# Tuning a helical minibinder against RcdA

A methionine, long, flexible and nonpolar, sits midway along a helical stretch of the site studied here, with both greasy and charged residues around it. The target was RcdA, the regulator of CtrA degradation from Alphaproteobacteria.

Target sequence: MITSADTFENGDEKIAAFASSDVFEKLFAVGMDLVEETATYLDGEGRQESKRLEKTTALVYASESMRLTTRLMQTASWLLVQRAVKEGEMSASDARDPKYRMGAKAICAASGNAMSDLPPKLAELLERSQNLYSRIDRLDSAMFTGDNAPATNPVNDHMQRLQAAFGNAFGE

Starting 82-residue minibinder: DDDEVDDIFEEFKKEIEDSGDDEFREFMRETTSAIQKLIDIFKTARDSDDDDDDEEEKEIIYKFLRIFQFWKSAFKFIKERQ

A model of the two together, with the target as the first chain:
């Protein structure tokens, strides 16, 4: 019985190592800053801006702000799970539960809506949220779905992919 | 504060159920799943003895609740235009 159980044990070490890494600490900070900026914007200036928009633009604003919020909820949930693993509140095995995978992929994907008429701050937050969601979705797949074939150097390949996805976090 | 969070969330769910827009309803279904994950994480942290993490996670949930108040207004606006 050579099964996914062996893969999961190796994956548990990878999950725990990531949760304790400097890469995760930086990612967590970026994510929480984005949540705060978004909450402050939508509850403040964004609320007033939306009232001044043309009817059709206001509908796009509402739709895109919901997409932005969905992305942030998915990323915040994911980041908090990894933090719980770091702090020993959740085991790496528990973090594998399908309910903790990145979700809402269709809704969180880039829309075909025109961004040029939206307030600049909303457009900025939309871009940052899409980038962050995409990076975390790739991390989730690499860490939890077993994209790694048992090849000669699967760990190095995964680490290189993770480092490339977070190149800004490493400075180079 | 826990009672306030639960009340806002239940009111939000009720407004989702009342929507006649299938596209909006699908948005809200996926968002509700994400909200449930956050609530589960929040309840797990409250069961721990680590008060510092508990307060930080609670702050994050309240930020999302501020955003939900915006959604409540936006949802009403969208509904009036249909």
């Amino acid at each position: 019985m050579i099964t996914s159980a062996d893969t999961f044990e190796n994956g548990d070490e990878k999950i725990a190592a990531f949760a304790s890494s400097d890469v995760f600490e930086k990612l967590f900070a970026v994510g929480m800053d984005l949540v705060e900026e978004t909450a402050t914007y939508l509850d403040g200036e964004g609320r007033q801006e939306s009232k001044r928009l043309e009817k059709t633009t206001a509908l796009v604003y509402a739709s895109e702000s919901m997409r932005l919020t969905t992305r942030l909820m998915q990323t915040a949930s994911w980041l908090l799970v990894q933090r719980a693993v770091k702090e020993g509140e959740m085991s790496a095995s528990d973090a594998r539960d399908p309910k903790y995978r990145m979700g809402a992929k269709a809704i969180c994907a880039a829309s075909g809506n025109a961004m040029s008429d939206l307030p600049p701050k909303l457009a900025e937050l939309l871009e940052r949220s899409q980038n962050l969601y995409s990076r975390i979705d790739r991390l989730d797949s690499a860490m939890f779905t077993g994209d790694n074939a048992p090849a000669t150097n699967p760990v190095n390949d995964h680490m290189q992919r993770l480092q490339a996805a977070f190149g800004n976090a490493f400075g180079e | 504060d826990d009672d306030e969070v639960d009340d806002i969330f239940e009111e939000f769910k009720k407004e989702i159920e009342d929507s006649g827009d299938d596209e909006f309803r699908e948005f809200m279904r996926e968002t509700t799943s994400a909200i449930q994950k956050l609530i589960d994480i929040f309840k797990t942290a409250r069961d721990s003895d680590d008060d510092d993490d508990d307060e930080e996670e609670k702050e994050i949930i309240y930020k999302f609740l501020r955003i939900f108040q915006f959604w409540k207004s936006a949802f009403k606006f969208i509904k009036e235009r249909q």

Every structure and binding outcome here was predicted by computer, and none was measured. A script made each set of changes to the best design so far, called the baseline.

## Trial 1: aspartate 53 to serine

In terms of predicted binding, serine at 53 left the binder on par with the baseline. Neither version had a dependable placement on the target, so no contacts could be assigned to this loop position. The starting design stayed.

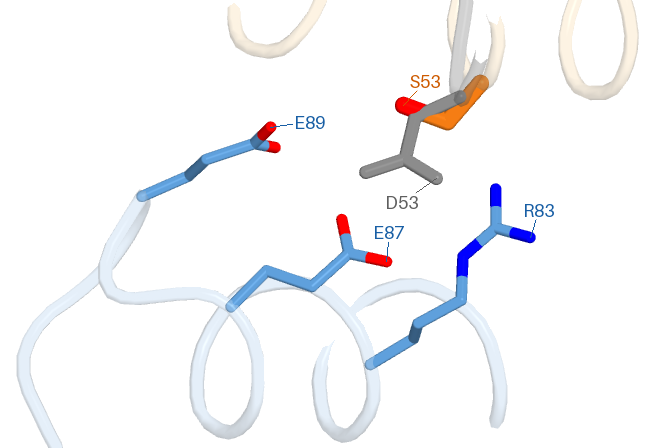
Aspartate 53 (old side chain, gray) to serine (new, orange), with target Arg83, Glu87 and Glu89 in blue. In every panel, a dashed line is a polar contact in that particular model; some don't hold up in repeat predictions, and the text doesn't count them.

## Trial 2: arginine 66 to glutamate, serine 73 to arginine

The Glu66/Arg73 variant was classed as reducing predicted affinity. Both changes altered charge on the binder's third helix, but with no reliable docking before or after, there were no contacts to explain the loss.

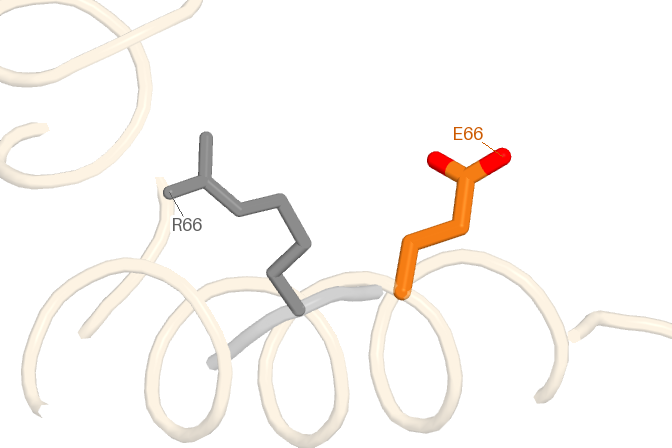
Arginine 66 to glutamate, with the old binder laid onto the new pose and no target residue near enough to draw.

## Trial 3: phenylalanine 27 to leucine, lysine 63 to isoleucine, arginine 66 to tyrosine

The short version for these three changes: likely no difference in predicted binding. Shrinking a hydrophobic side chain and removing two positive charges still left the binder without a settled position.

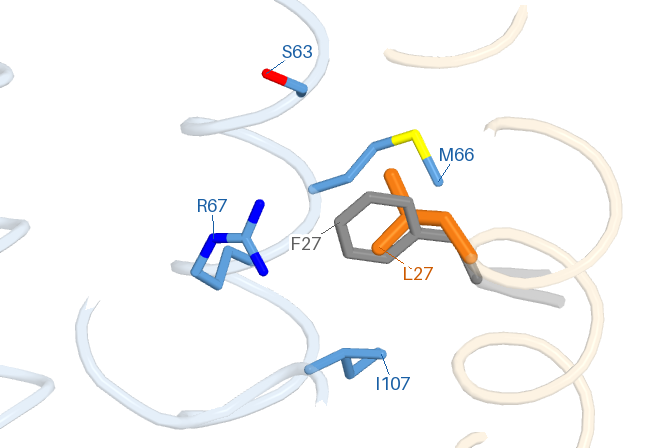
Phenylalanine 27 to leucine, with target Ser63, Met66, Arg67 and Ile107.

## Trial 4: phenylalanine 27 to asparagine, alanine 45 to arginine

Honestly, the Asn27/Arg45 variant looked like an improvement in the prediction, and it became the baseline. The binder now docked credibly, its second helix resting Arg45 against target Glu89 while Asn27 grazed target Ile107. Arginine plausibly suited that acidic loop residue, though either change could have been responsible.

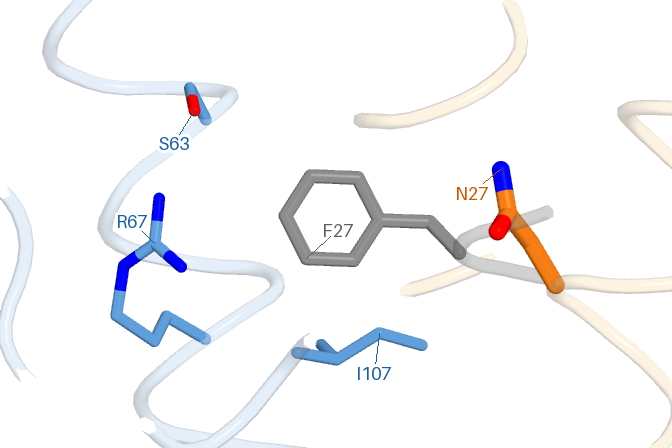
Phenylalanine 27 to asparagine, with target Ser63, Arg67 and Ile107.

## Trial 5: serine 48 to arginine

Arginine at 48 was predicted to leave the binder just as able to bind. The serine had no consistent partner, whereas the arginine hydrogen-bonded to the backbone of target Gly88 and lay against Glu89. Those contacts brought no evident advantage, and the baseline stood.

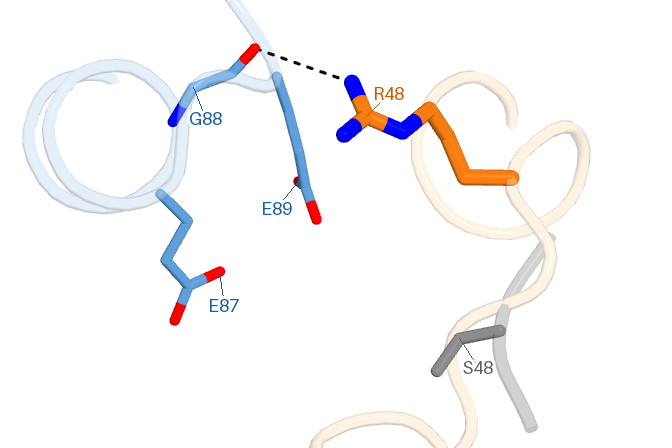
Serine 48 to arginine, with the old binder laid onto the new pose beside target Glu87, Gly88 and Glu89.

## Trial 6: glutamine 82 to leucine

As far as modelled binding went, leucine at 82 made the binder inferior to the baseline. The terminal glutamine had made no lasting contact, yet the variant lost its reliable placement. The contacts did not explain why.

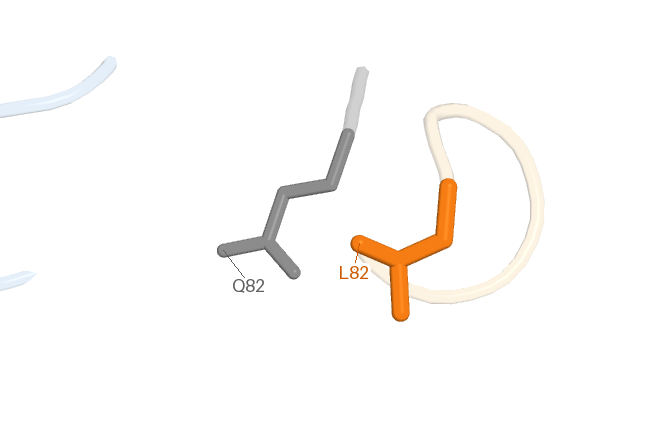
Glutamine 82 to leucine, with the variant laid onto the earlier pose and no target residue near enough to draw.

## Trial 7: lysine 37 to isoleucine, leucine 38 to isoleucine, alanine 74 to glutamate, arginine 81 to glutamate

The prediction classed this set as affinity-enhancing, and all four changes were kept. Binder Ile37 gave up the lysine's hydrogen bond to the backbone of target Lys99 but stayed against Tyr100. Binder Ile38 added target Ala76 to the leucine's partners, Ser77 and Leu80.

On the binder's third helix, Glu74 lost the alanine's contacts with target Ala62 and Met66, while Glu81 brushed target Lys55 where the arginine had leaned on Leu59. Better nonpolar packing along the second helix may have outweighed those losses, but no change was tested alone.

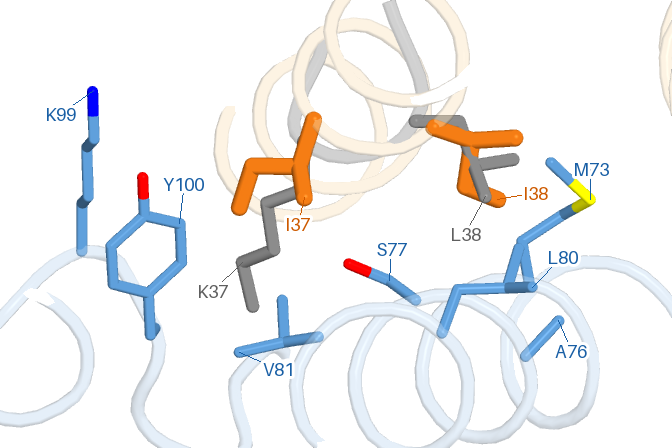
Lysine 37 and leucine 38 to isoleucine, with target Ala76, Ser77, Leu80, Lys99 and Tyr100.

## Trial 8: glutamate 30 to tyrosine, arginine 45 to asparagine, phenylalanine 64 to isoleucine, glutamate 81 to glutamine

In short, these four changes were predicted to worsen binding. Binder Phe64 had filled a largely hydrophobic patch of target Val35, Ala39, Thr69, Leu72 and Met73, and isoleucine reached only Met73. Binder Asn45 hydrogen-bonded to target Glu89 but could not replace the arginine's salt bridges to Glu87 and Glu89. Either loss could have mattered. Binder Tyr30 also dropped a hydrogen bond to the backbone of target Ala104, while Gln81 stayed peripheral.

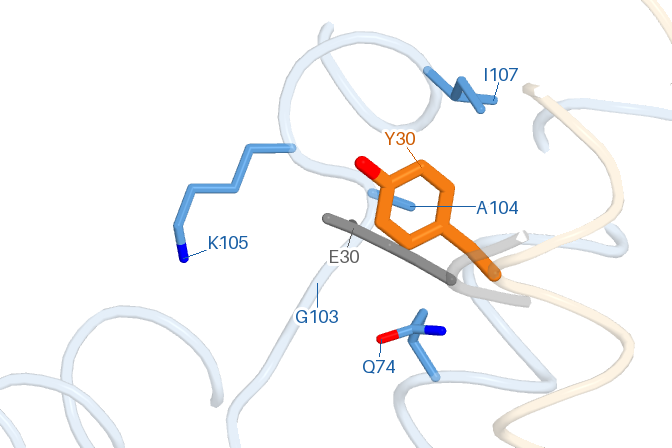
Glutamate 30 to tyrosine, with target Gln74, Gly103, Ala104 and Ile107.

## Trial 9: alanine 34 to threonine, lysine 79 to tyrosine

Frankly, the modelled Thr34/Tyr79 variant looked like a step backward. Binder Thr34 kept the alanine's contact with target Gln74, hydrogen-bonded to it and reached Met73, while binder Tyr79 only skimmed target Met66. However, binder Glu30 lost its backbone hydrogen bond to target Gln74, and binder Ile38 left target Ala76. The branched threonine may have disturbed its neighbours' fit.

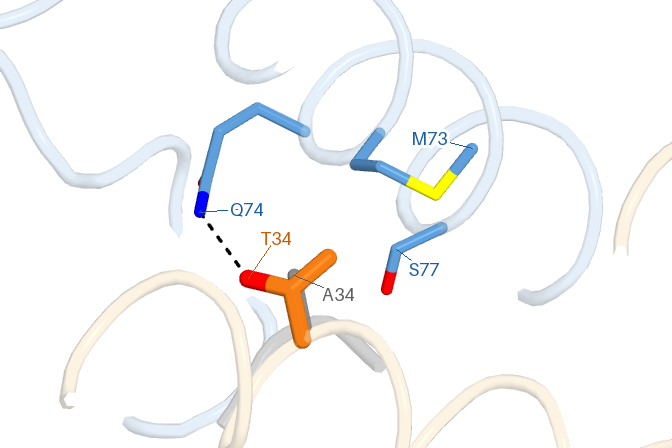
Alanine 34 to threonine, with target Met73, Gln74 and Ser77.

## Trial 10: arginine 25 to lysine, threonine 31 to serine, arginine 45 to alanine, glutamine 82 to leucine

This combination was expected to leave the binder less able to bind. Binder Ala45 forfeited the salt bridges to target Glu87 and Glu89, and binder Ser31, lacking threonine's methyl group, made only glancing contact with target Thr70. These seemed the likelier causes, since binder positions 25 and 82 had no regular partners before or after.

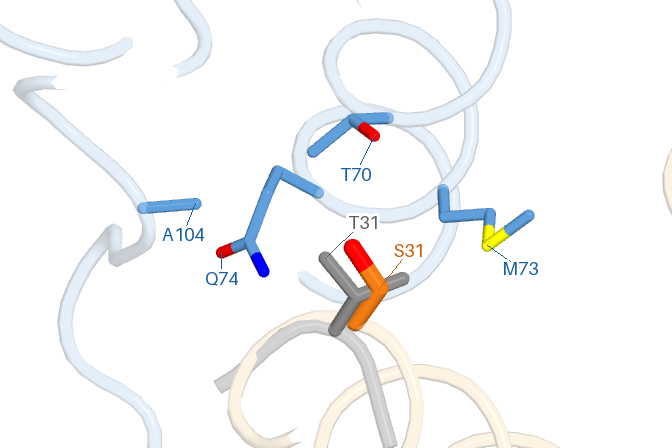
Threonine 31 to serine, with target Thr70, Met73, Gln74 and Ala104.

## Trial 11: isoleucine 35 to asparagine, isoleucine 67 to leucine, isoleucine 78 to valine

For binding the target, replacing these three isoleucines gave a design predicted to be inferior to the baseline. The polar Asn35 loosened the binder's hold on target Met73, as the shorter Val78 did on target Leu59. Binder Leu67 kept target Ala39 but exchanged Leu42 and Asp43 for Thr69. Thinner hydrophobic packing probably outweighed a new salt bridge between binder Glu23 and target Arg67.

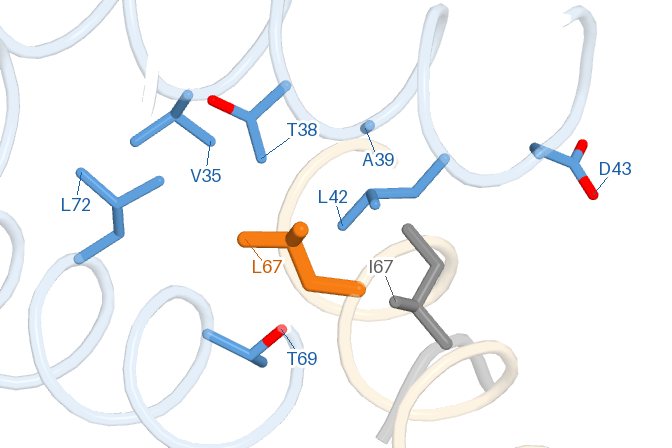
Isoleucine 67 to leucine, with target Ala39, Leu42, Asp43 and Thr69.

## Trial 12: glutamate 30 to asparagine, threonine 31 to arginine, phenylalanine 64 to arginine, lysine 72 to arginine

This variant was classed as sharply reducing predicted affinity. It no longer docked reliably, so only the old contacts offered clues. Binder Phe64 had occupied the hydrophobic patch and Thr31 had sat against target Thr70. Arginine at either position would presumably force a bulky charge into a place poorly suited to it.

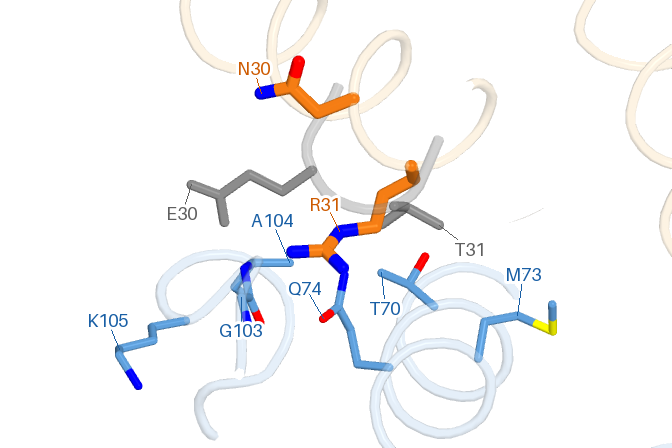
Threonine 31 to arginine and glutamate 30 to asparagine, with the variant laid onto the earlier pose near target Thr70, Met73, Gln74 and Ala104.

## Trial 13: glutamate 30 to phenylalanine, phenylalanine 75 to glutamate

Honestly, the Phe30/Glu75 variant looked like a wash in the prediction, and it was not kept. The binder shifted, and its position 30 traded hydrogen bonds with target Gln74 and Ala104 for packing against a surface including Trp78, Tyr100 and Met102. Binder Glu75 still met target Met66. New aromatic packing may have roughly balanced the lost contacts.

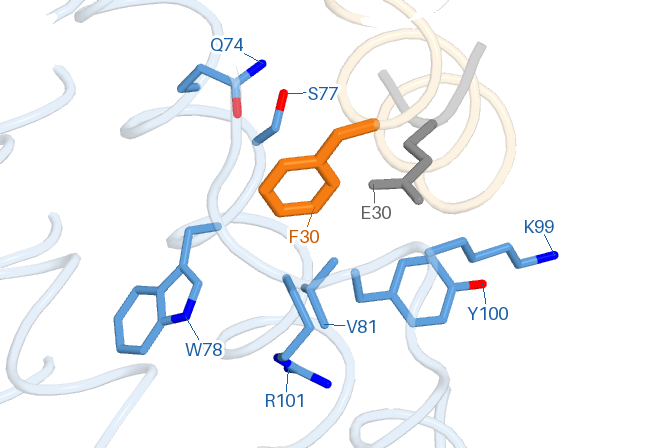
Glutamate 30 to phenylalanine, with the old binder laid onto the new pose near target Ser77, Trp78, Tyr100 and Arg101.

## Trial 14: serine 48 to arginine

Arginine at 48 was predicted to leave this baseline better able to bind, and it was carried forward. Neither side chain held a steady contact, but binder Arg45 gained packing against target Glu89, and binder Ile60 against target Val35. Since the same change had been neutral in trial 5, the benefit seemed indirect and dependent on the surrounding sequence.

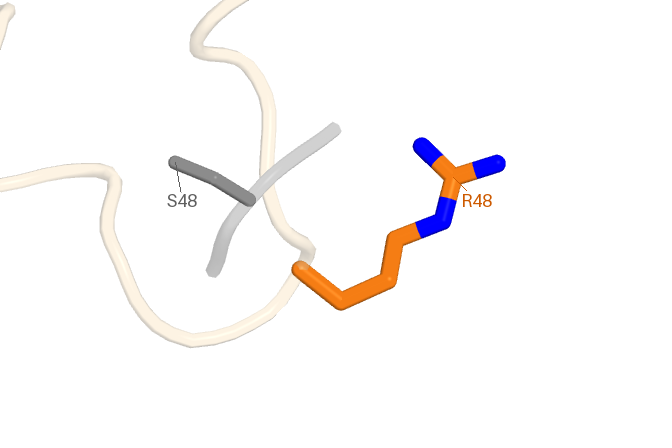
Serine 48 to arginine, with the old binder laid onto the new pose and no target residue near enough to draw.

## Trial 15: aspartate 40 to glutamate, phenylalanine 64 to leucine, isoleucine 67 to alanine

The short version for this trio: far better predicted binding, and a new baseline. Binder Leu64 retained all the phenylalanine's partners in the hydrophobic patch. Binder Ala67 only brushed target Ala39, Leu42 and Thr69, whereas isoleucine had pressed against Ala39, Leu42 and Asp43. Binder position 40 remained without a partner.

Elsewhere, the binder's Glu23 formed a salt bridge with target Arg67, and its Phe24 and Glu26 met target Met66 and Ile107 respectively. Less bulk on the third helix may have let the binder seat better, though the changes were never separated.

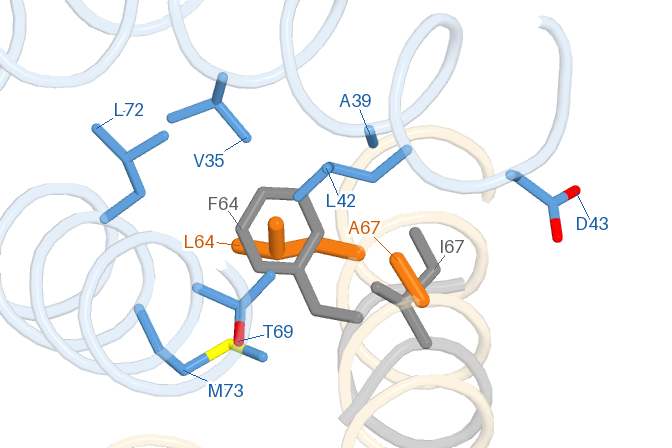
Phenylalanine 64 to leucine and isoleucine 67 to alanine, with target Val35, Ala39, Leu42, Thr69, Leu72 and Met73.

## Trial 16: glutamate 23 to glutamine, glutamate 30 to glycine, phenylalanine 68 to tyrosine, lysine 79 to glutamate

In computed binding, these changes left the binder level with the baseline, which stayed. Binder Gln23 lost the salt bridge to target Arg67, and binder Gly30 kept only its backbone hydrogen bond to target Gln74. Binder Tyr68 lay on target Met66 and Thr69 as phenylalanine had, and position 79 remained marginal. Neither original glutamate appeared essential.

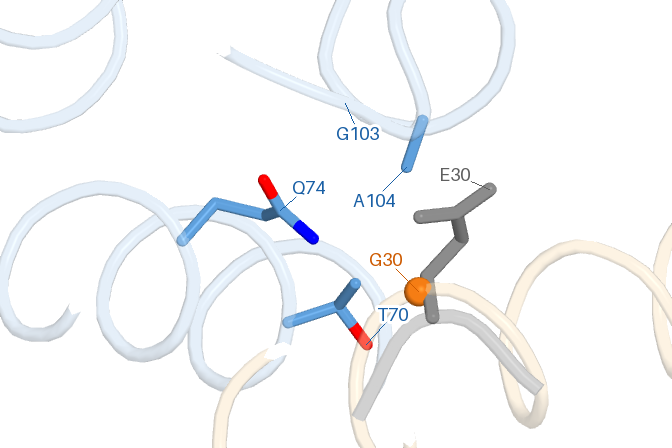
Glutamate 30 to glycine, with target Thr70, Gln74, Gly103 and Ala104.

## Trial 17: leucine 64 to isoleucine, alanine 67 to lysine, lysine 72 to serine

The prediction classed this set as strongly affinity-reducing. Binder Ile64 still covered the hydrophobic patch, and Ser72 still met target Met66. Binder Lys67 gained a salt bridge to target Asp43 but approached the like-charged Arg47, while the binder's second helix lost contacts at Glu23, Glu26 and Asn27. Bulk and repulsion at 67 may have unseated the binder, although isoleucine's different branching at 64 could also have contributed.

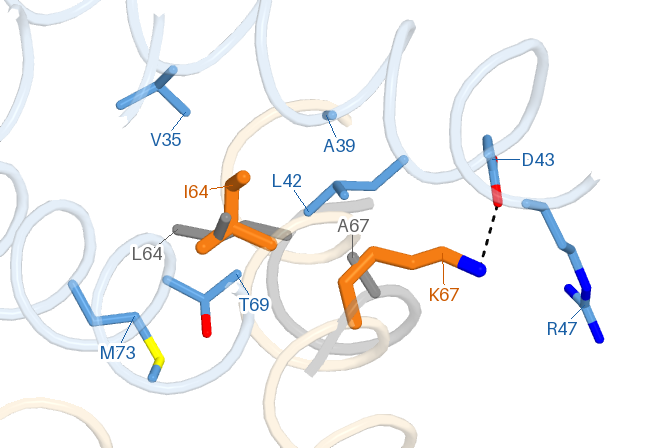
Leucine 64 to isoleucine and alanine 67 to lysine, with target Val35, Leu42, Asp43, Arg47 and Met73.

## The final design and what this target wants

The best design came from trial 15 and carried the changes from trials 4, 7 and 14. It was predicted to bind far better than the start, with a confidently modelled interface.

Final sequence: DDDEVDDIFEEFKKEIEDSGDDEFRENMRETTSAIQIIIEIFKTRRDRDDDDDDEEEKEIIYKLLRAFQFWKSEFKFIKEEQ

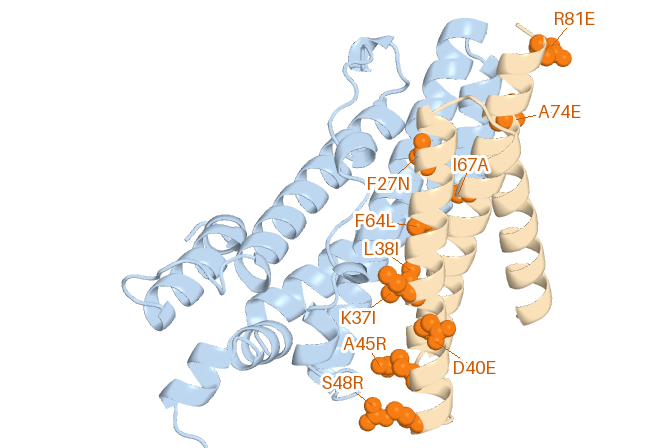
The final complex, with the target pale blue, the binder pale orange and side chains that differ from the start as orange spheres.

The predictions favored two binder helices presenting a well-fitted nonpolar face. On the third helix, Leu64 filled the patch around target Val35, Leu72 and Met73, accompanied by a small alanine at 67. Binder Phe68, Trp71, Phe75 and Ile78 extended that face across target Met66, Ala62 and Leu59, although Trp71 was never varied. On the second helix, Thr31, Ala34 and Ile35 gathered around target Met73, while binder Ile37 and Ile38 covered target Tyr100 and Leu80.

At the edge, the predictions favored arginines at binder positions 45 and 48, by the target's acidic Glu87 and Glu89, and tolerated quite different side chains at 30. They disfavored variants that removed Arg45, put arginine or isoleucine at 64, placed lysine at 67, or thinned the packing at 31, 35 and 78. Those warnings all came from grouped changes, but together they suggested that this target rewarded a close hydrophobic fit more dependably than an extra hydrogen bond or salt bridge.